Side-chain chemistry of a minibinder for a fatty acid-binding protein

A site that mixes oily surfaces with charged and hydroxyl-bearing side chains sets a binder two tasks: cover the nonpolar patches, and avoid shutting polar groups away from water without a partner. The site considered here, on putative liver fatty acid-binding protein 2 from Eleutherozoa, is of this kind and spans strands, helices and loops. The binder has 66 residues and three helices.

Target sequence: MPGAALNGKWVFDHGEGMDAVVKALNVPADKIPQDTNSTVDIKVNGDNITITTSFGGKTAESQMVIGQARAATELSRLSGKDVTGTPSWDGDKLVIQGAGGKGKIIREVVGGKLQVTFQFGDVSGKRIFNKA

Starting binder: MSEKERYLEFLEYVKEGVKKGKYTKEQREGFAFFIENFFGDEFASLIENEKDLKLLKEVLKLLKEN

A model of the two together, with the target as the first chain:
């Protein structure tokens, strides 16, 4: 079953390459939210994926379906707006490919850790989580 | 400063930059993708009410305008 290793609760550990992302955004670093103790609960049920994030005592739930461009996020739920991404499996990696081929988010387990990679053009950053 | 306040300041900063013509079309597309997909998953809980959501919608609209 693709993505079975993603299942479970993950606790944020650190970021890699995020300074390059911040620089590319041309926004002062002190205006970018900082994550120190967020958690991510991932439930993979076939092509139905639910990601529940928790930060600062508050939670948000995102639901996505493989192959559907209108993947549900808390933002989509609140706004009624389409999300511009299509989730797919690349082996055991959960990949959300942005419209137009420019952006990509990859969730995968490497060495027992969850890695969440954001790519846009030739800029990328990574967030690393430990199994809870 | 709370992380919610920081996120709202980020949104305001981006809004003002777009209005001033600070960003290319590619940069605006990147902001929109980042806000909708990365922040929408990692920091979604920071959008707590209609006021927060209105600001977010305005920023996304501006980013997606030509």
């Amino acid at each position: 079953m693709p993505g079975a290793a993603l299942n479970g609760k993950w606790v944020f550990d650190h970021g890699e390459g995020m300074d390059a992302v911040v620089k590319a955004l041309n926004v002062p670093a002190d205006k970018i939210p900082q994550d120190t103790n967020s958690t991510v609960d991932i439930k993979v049920n076939g092509d139905n994926i639910t990601i529940t994030t928790s930060f600062g005592g508050k939670t948000a739930e995102s639901q996505m379906v493989i192959g559907q461009a209108r993947a549900a996020t808390e933002l989509s739920r609140l706004s009624g707006k389409d999300v511009t991404g299509t989730p797919s499996w690349d082996g055991d990696k959960l990949v959300i490919q942005g419209a137009g081929g420019k952006g990509k988010i990859i969730r995968e387990v490497v060495g027992g850790k969850l890695q969440v990679t954001f790519q846009f053009g030739d800029v990328s950053g990574k967030r690393i989580f430990n199994k809870a | 400063m709370s992380e919610k306040e920081r996120y709202l300041e980020f949104l305001e900063y981006v809004k003002e930059g777009v209005k001033k013509g600070k960003y290319t079309k590619e940069q605006r597309e990147g902001f929109a993708f980042f806000i909708e997909n990365f922040f929408g998953d990692e920091f979604a809980s920071l959008i707590e009410n209609e006021k927060d959501l209105k600001l977010l919608k305005e920023v996304l609209k501006l980013l997606k305008e030509n």

Every structure and every effect on binding below is a computed prediction, not a measurement. Each mutant is compared with the parent sequence, meaning the best design up to that point, and its substitutions are carried forward only if it ranks higher. Substitutions are always in the binder, and target residues are identified as such.

1. True or false: compared with the starting binder, E42->L changes predicted binding very little. False; predicted binding improves, and this mutant becomes the parent sequence. On binder helix 2, E42 forms salt bridges with target R107 and R127 but also lies near the negative charge of target D35. Leucine gives up the bridges and rests against target D35 and F55. In this arrangement, relief from repulsion and added nonpolar contact may outweigh the lost ion pairs.

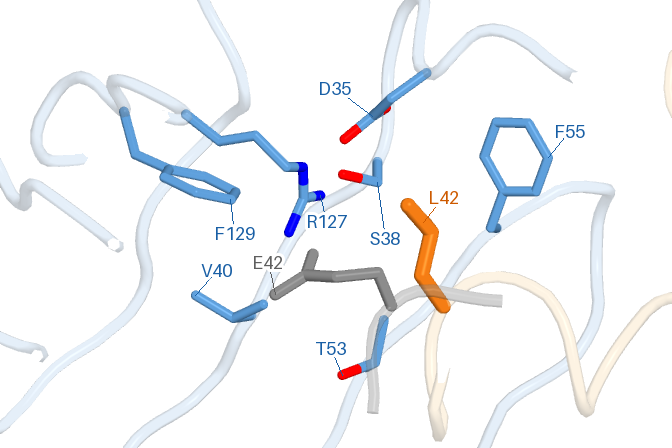
E42->L, with the old side chain in gray, the new one in orange and target residues, including D35, F55 and R127, in blue. Each close-up shows one of several predicted models, with close polar atoms joined by dashes; only those that persist from model to model count as bonds in the text.

2. Before L42->I and S45->I go on the order sheet together, are they predicted to hurt binding? No, they are predicted to help greatly, and both enter the parent sequence. Binder position 42 moves its contacts from target D35 and F55 to T36 and T53. A turn along helix 2, S45 touches target K58 and hydrogen-bonds to the backbone of target F55, whereas I45 lies across target T53, S54, K58, T59 and A60. Broader coverage of these strands is a plausible benefit, though this comparison alone cannot divide the credit.

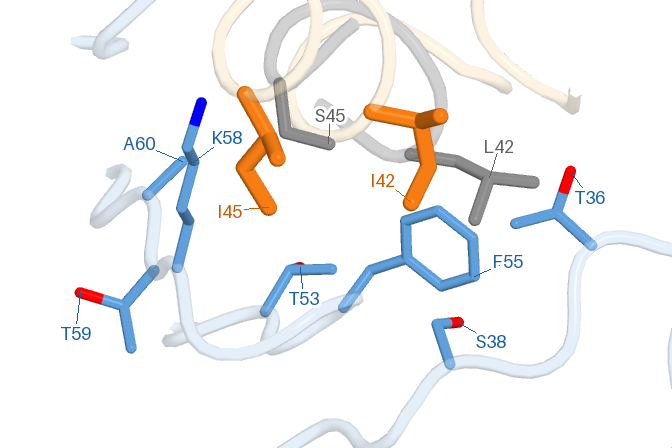
L42->I and S45->I with target T36, T53, K58, T59 and A60.

3. Would D41->P tighten or loosen the modelled grip on the target? Loosen it, by a wide margin. Binder D41, in helix 2, hydrogen-bonds to target T53 and S62 and sits against target A60. Proline retains only a contact with target T53. Its ring cannot accept hydrogen bonds from hydroxyl groups, and it may also distort the helix.

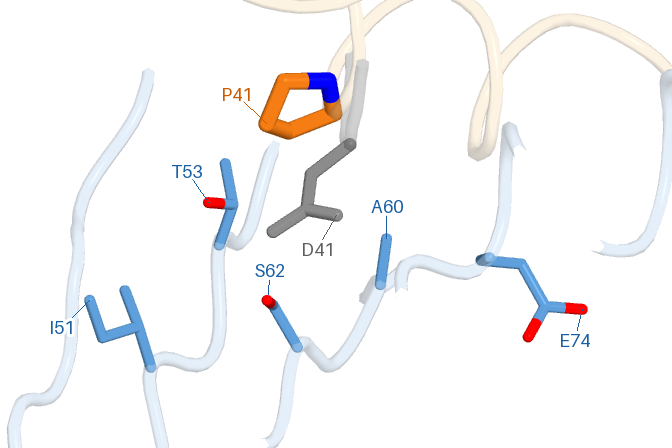
D41->P beside target T53, A60 and S62.

4. What is the effect of D41->S on binding to the target? Unfavourable: predicted binding suffers. Serine still touches target T53, but the aspartate's hydrogen bonds to target T53 and S62 disappear, as does its contact with target A60. Polarity alone seems insufficient, probably because a short hydroxyl side chain cannot reach both partners as a carboxylate does.

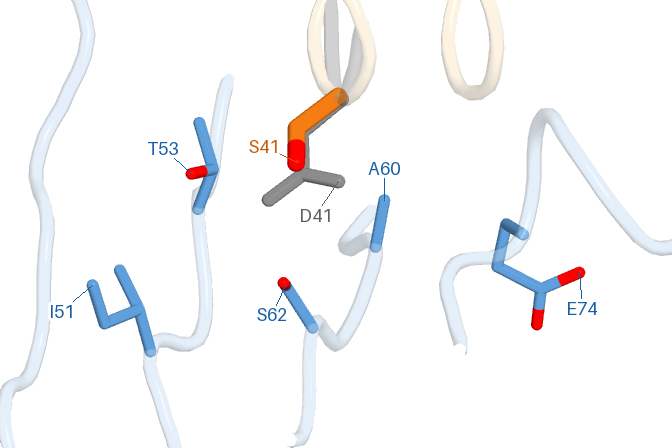
D41->S among target I51, T53, A60 and S62.

5. What would you expect if D41->I were applied to the binder? Expect much weaker binding. Isoleucine spreads over target T53, A60, E61 and S62, yet makes none of the aspartate's hydrogen bonds. The likely lesson is that covering hydroxyl groups without offering them a partner can cost more than the added packing returns.

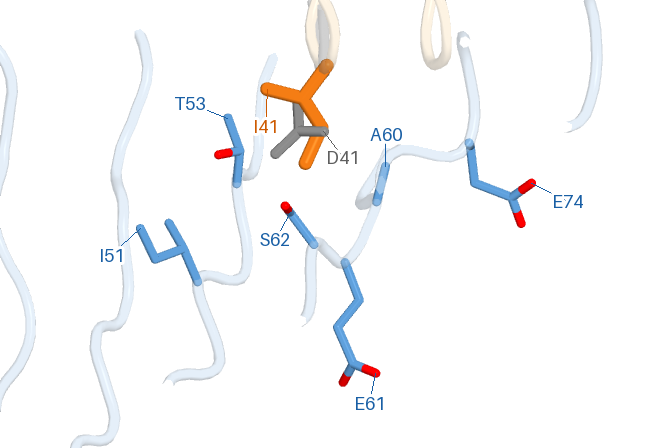
D41->I with target T53, A60, E61 and S62.

6. How would you characterise the impact of I42->E on the bound state? The bound state is predicted to be stabilised, and this mutant becomes the parent sequence. Glutamate keeps the isoleucine's contacts with target T36 and T53, adding a hydrogen bond to target S38 and a salt bridge to target R127. Unlike the glutamate replaced in mutant 1, it is not close to target D35. With binder I45 present, the same side chain apparently finds a more suitable setting for its charge.

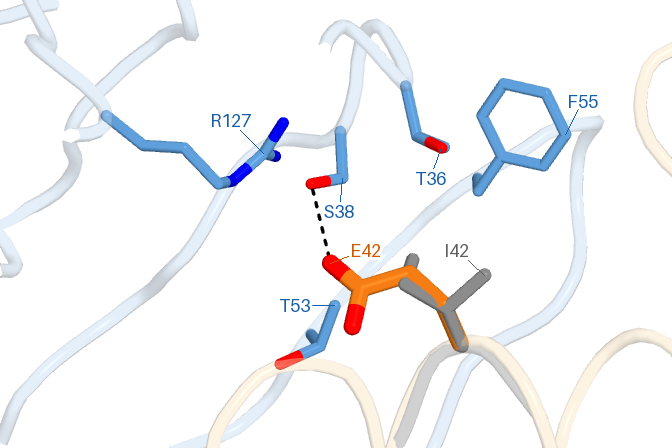
I42->E with target T36, S38, T53 and R127.

7. True or false: compared with the parent sequence, E26->M makes little difference to binding. False; predicted binding deteriorates sharply. Early in binder helix 2, glutamate and methionine both lean on target F120, and the mutant even gains a contact between binder I47 and target L78. The contacts do not explain this loss.

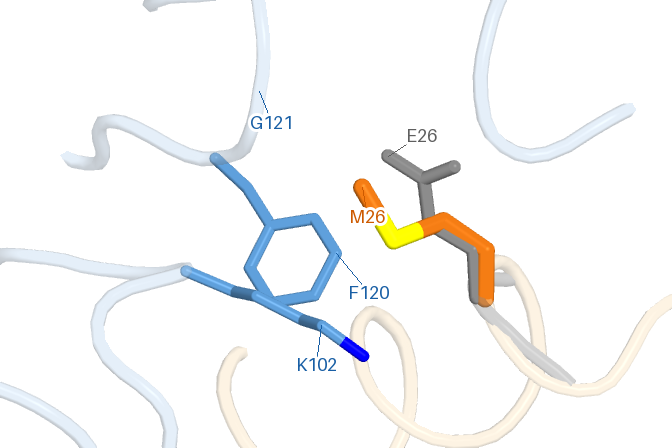
E26->M near target K102, F120 and G121.

8. Before Q27->M is ordered, should we expect it to hurt binding? Yes, predicted binding suffers badly. Q27, on binder helix 2, hydrogen-bonds to the backbone of target A24, while methionine only grazes target A24, L25 and N26. Binder Y23 also loses its hydrogen bond and packing with target N26. Methionine is about as long as glutamine but lacks the amide, which probably secures this part of the interface.

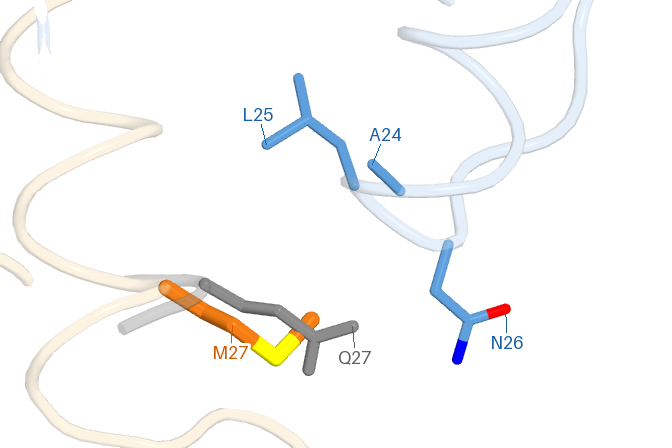
Q27->M beside target A24, L25 and N26.

9. Would F34->W together with L56->R tighten or loosen the grip? The prediction is a far looser grip. On binder helix 2, F34 meets target I32, P33 and F118, while tryptophan meets target V21, L25, F118 and F120. On helix 3, position 56 trades nonpolar contact with target L75 for a salt bridge with target D82. The whole binder shifts, perhaps to accommodate the larger ring or the new charge, but neither substitution can be blamed alone.

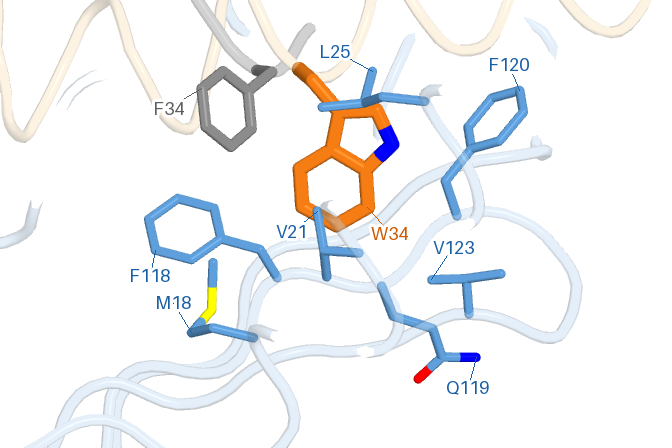
F34->W among target V21, L25, F118 and F120.

10. How does F38->Y affect binding to the target? Very unfavourably: computed binding falls steeply. F38, in the middle of binder helix 2, nestles among target M18, I105, V116, F118 and R127. Tyrosine loses touch with target I105 and V116. Its added hydroxyl probably fits poorly in this largely nonpolar pocket and displaces the ring.

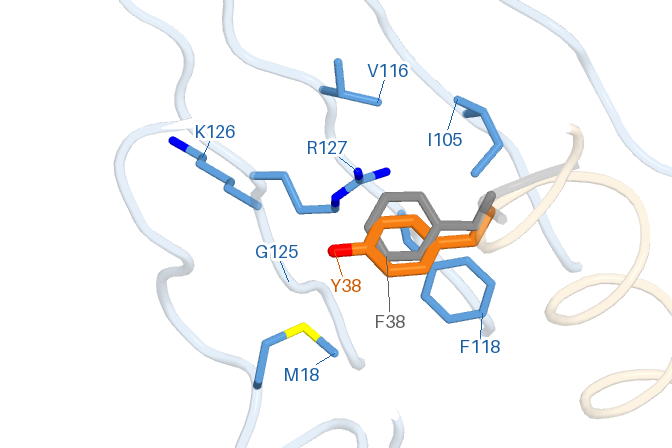
F38->Y with target M18, I105, V116, F118 and R127.

11. What would you expect from putting E36->P into the parent sequence? Expect far weaker binding. Binder E36 touches target V83, whereas proline meets target L75 and S79 as the binder settles into a different position. Binder E3 and Y7 lose their hydrogen bonds to target T36. Proline has no backbone amide hydrogen, so a disturbance of helix 2 could account for such distant changes.

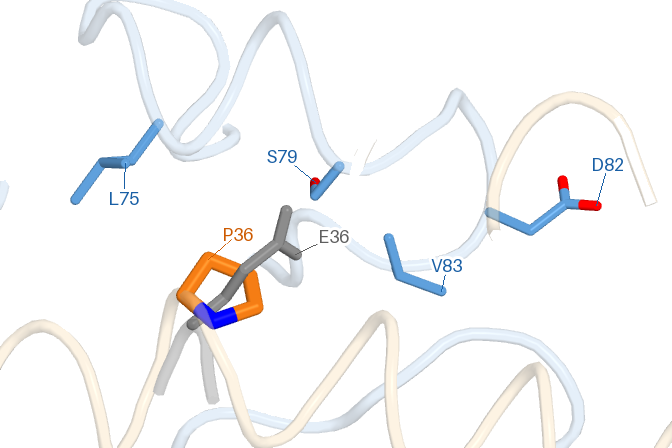
E36->P near target L75, S79, D82 and V83.

12. What is the combined impact of G30->I and A44->F on the bound state? The modelled complex is destabilised. Both substitutions enlarge residues on binder helix 2. Isoleucine presses against target L25, F118 and F120, which glycine scarcely reaches, and phenylalanine adds target A60 and L78 to the alanine's contacts with target E74 and L75. Meanwhile, binder E3, R6 and Y23 lose some packing. Extra bulk may hinder the fit elsewhere, though the share of each substitution is unknown.

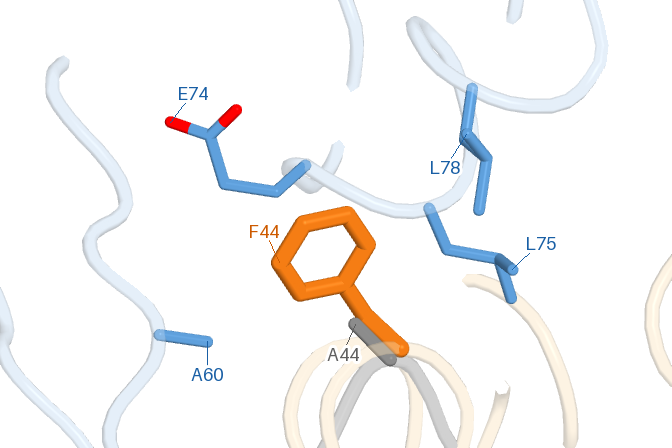
A44->F with target A60, E74, L75 and L78.

13. True or false: F43->Y leaves binding much as it is in the parent sequence. False; predicted binding becomes much worse. On binder helix 2, tyrosine keeps the phenylalanine's contact with target P33 and also reaches target T36. That threonine loses its hydrogen bonds with binder E3 and Y7, which suggests that the new hydroxyl intrudes on an existing polar arrangement.

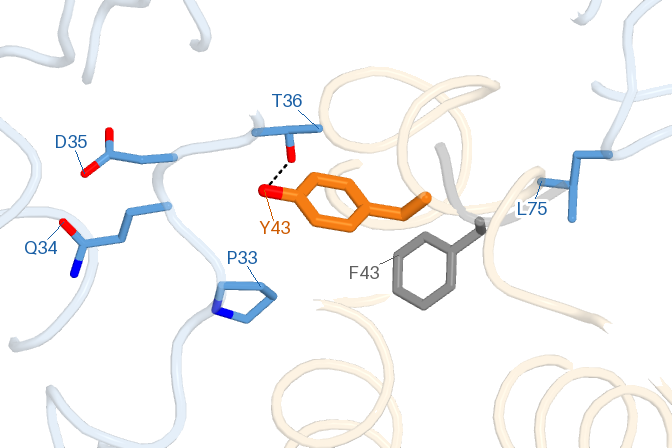
F43->Y beside target P33, Q34, D35 and T36.

14. Before a mutant with F10->T and Y13->F joins the order sheet, is the pair likely to harm binding? Yes, computed binding weakens. Both positions lie on binder helix 1, facing a target loop. F10 covers target V27, K31, I32 and P33; threonine loses the valine contact but hydrogen-bonds to the backbone of target K31. Either ring at position 13 touches target V27, P28 and K31. Reduced nonpolar coverage at position 10 is a reasonable suspect, but the substitutions are not tested separately.

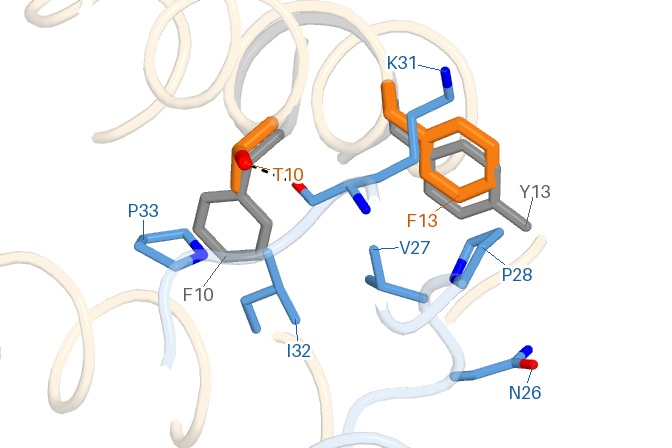
F10->T and Y13->F with target V27, P28, K31, I32 and P33.

15. Would D41->P tighten or loosen the grip now that the parent sequence carries E42? Loosen it greatly, according to the prediction. Proline hardly reaches target T53, A60 and S62, and the aspartate's hydrogen bonds to target T53 and S62 are again absent. As in mutant 3, lost polar pairing and helix strain are both plausible causes, and a neighbouring glutamate does not appear to compensate.

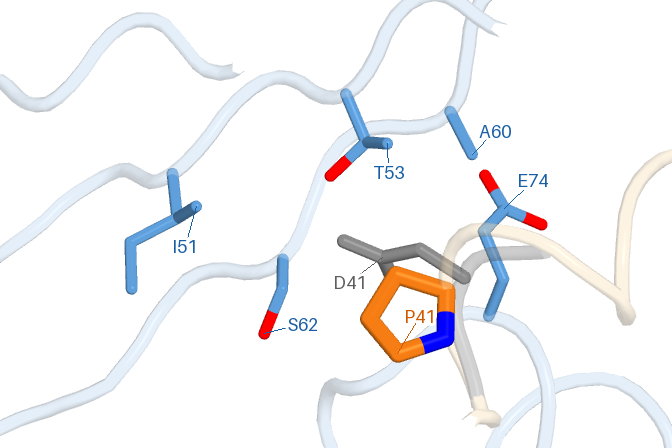
D41->P among target I51, T53, A60, S62 and E74.

16. How would you describe the effect of I35->Y on binding? Strongly unfavourable: predicted binding drops a long way. I35, on binder helix 2, only brushes target L75, and tyrosine makes fuller contact with it. However, binder E3 and Y7 lose their hydrogen bonds to target T36, and binder R6 leaves target I32. The large ring may gain its local contact at the expense of how helix 1 sits.

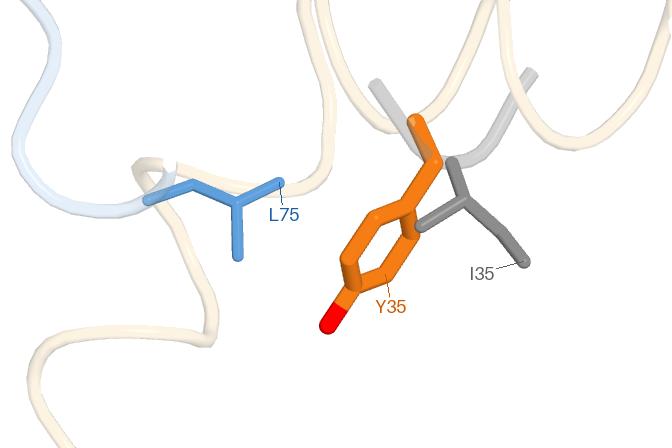
I35->Y next to target L75.

17. What should you expect if the binder carries F38->M? Expect weaker binding. Methionine preserves the ring's contacts with target I105, V116, F118 and R127 but misses target M18. The predicted penalty is smaller than for tyrosine, consistent with a pocket that prefers a nonpolar occupant and is filled better by a phenyl ring than by a flexible chain.

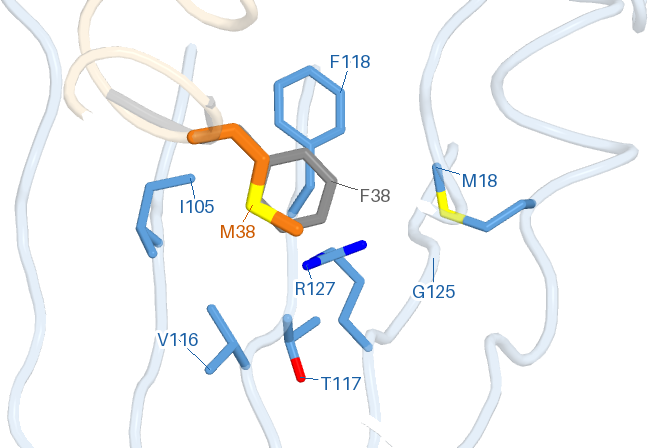
F38->M with target M18, I105, V116, F118 and R127.

18. What does E3->Q do to the bound state? It is predicted to destabilise it. E3, near the start of binder helix 1, lies close to the like charge of target D35, but it also hydrogen-bonds to target T36 and touches target T36 and F55. Glutamine removes the repulsion and keeps only the phenylalanine contact. The link to the threonine seems to be worth more than the electrostatic relief.

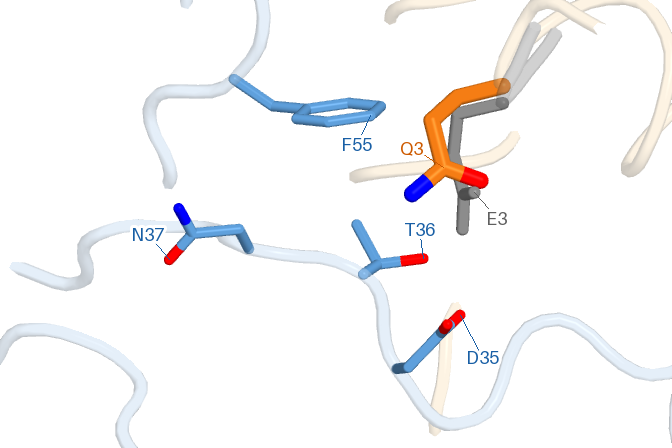
E3->Q near target D35, T36 and F55.

19. True or false: Q27->E combined with L46->F has little effect on binding. False; computed binding deteriorates greatly. Binder position 27 loses its hydrogen bond to the backbone of target A24 and only skims the surface. At the other end of helix 2, leucine and phenylalanine both contact target F55. A carboxylate cannot donate a hydrogen bond as an amide does, so the result fits mutant 8, although L46->F may contribute too.

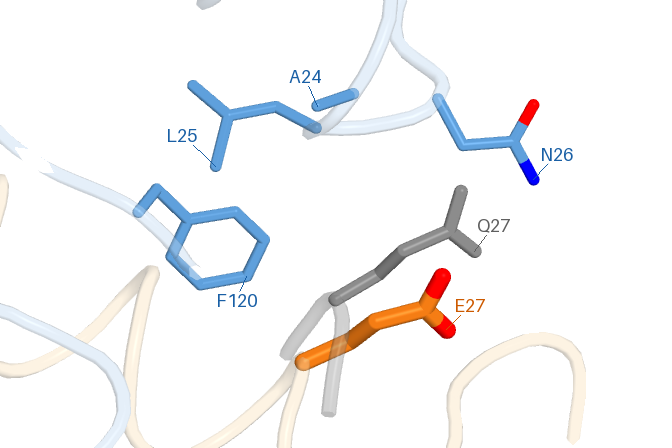
Q27->E with target A24, L25, N26 and F120.

The best design of the series is mutant 6: MSEKERYLEFLEYVKEGVKKGKYTKEQREGFAFFIENFFGDEFAILIENEKDLKLLKEVLKLLKEN

Its predicted interface is confident, and it ranks far above the starting binder. Because position 42 passes through leucine and isoleucine and returns to glutamate, the only net substitution is S45->I. Comparing the starting and final designs therefore isolates that change as the source of the overall predicted gain.

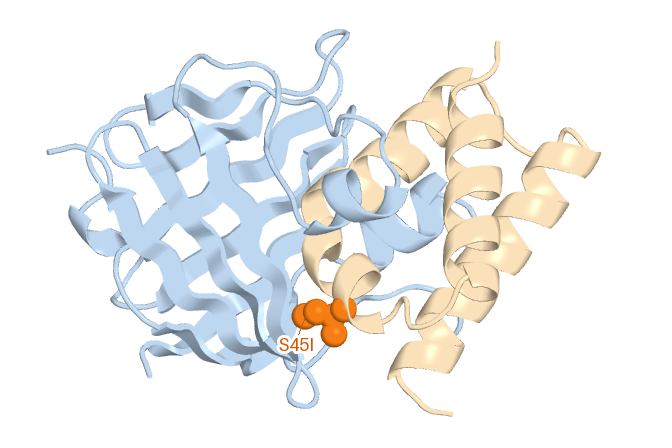
The whole final complex, with the target in pale blue, the binder in pale orange and the side chain changed by S45->I as orange spheres.

For this target, the predictions favour an interface built around binder helix 2. Its nonpolar needs include isoleucine at 45, lying across the target strands that carry T53 and K58 to A60, and phenylalanine at 38, in the pocket lined by target M18, I105, V116 and F118. Phenylalanine is also preferred to tyrosine at 43, against target P33. Binder F10, F33, F34 and L56 supply further nonpolar contact, although none is tested alone.

The favoured polar residues each have specific partners: aspartate at 41 for the hydroxyls of target T53 and S62, glutamine at 27 for the backbone of target A24, and glutamate at 3 for target T36. Position 42 depends on its surroundings, and with I45 present, glutamate reaching target S38 and R127 is preferred to isoleucine. Glutamate is also favoured over methionine at 26, for reasons the contacts leave unclear.

The predictions argue against proline within helix 2, tyrosine at 35, 38 or 43, enlarging 30 and 44 together, and replacing the hydrogen-bonding groups at 27 or 41 with nonpolar ones. They also favour keeping binder E3 and Y7 bonded to target T36, since several low-ranking mutants gain local packing while losing those links.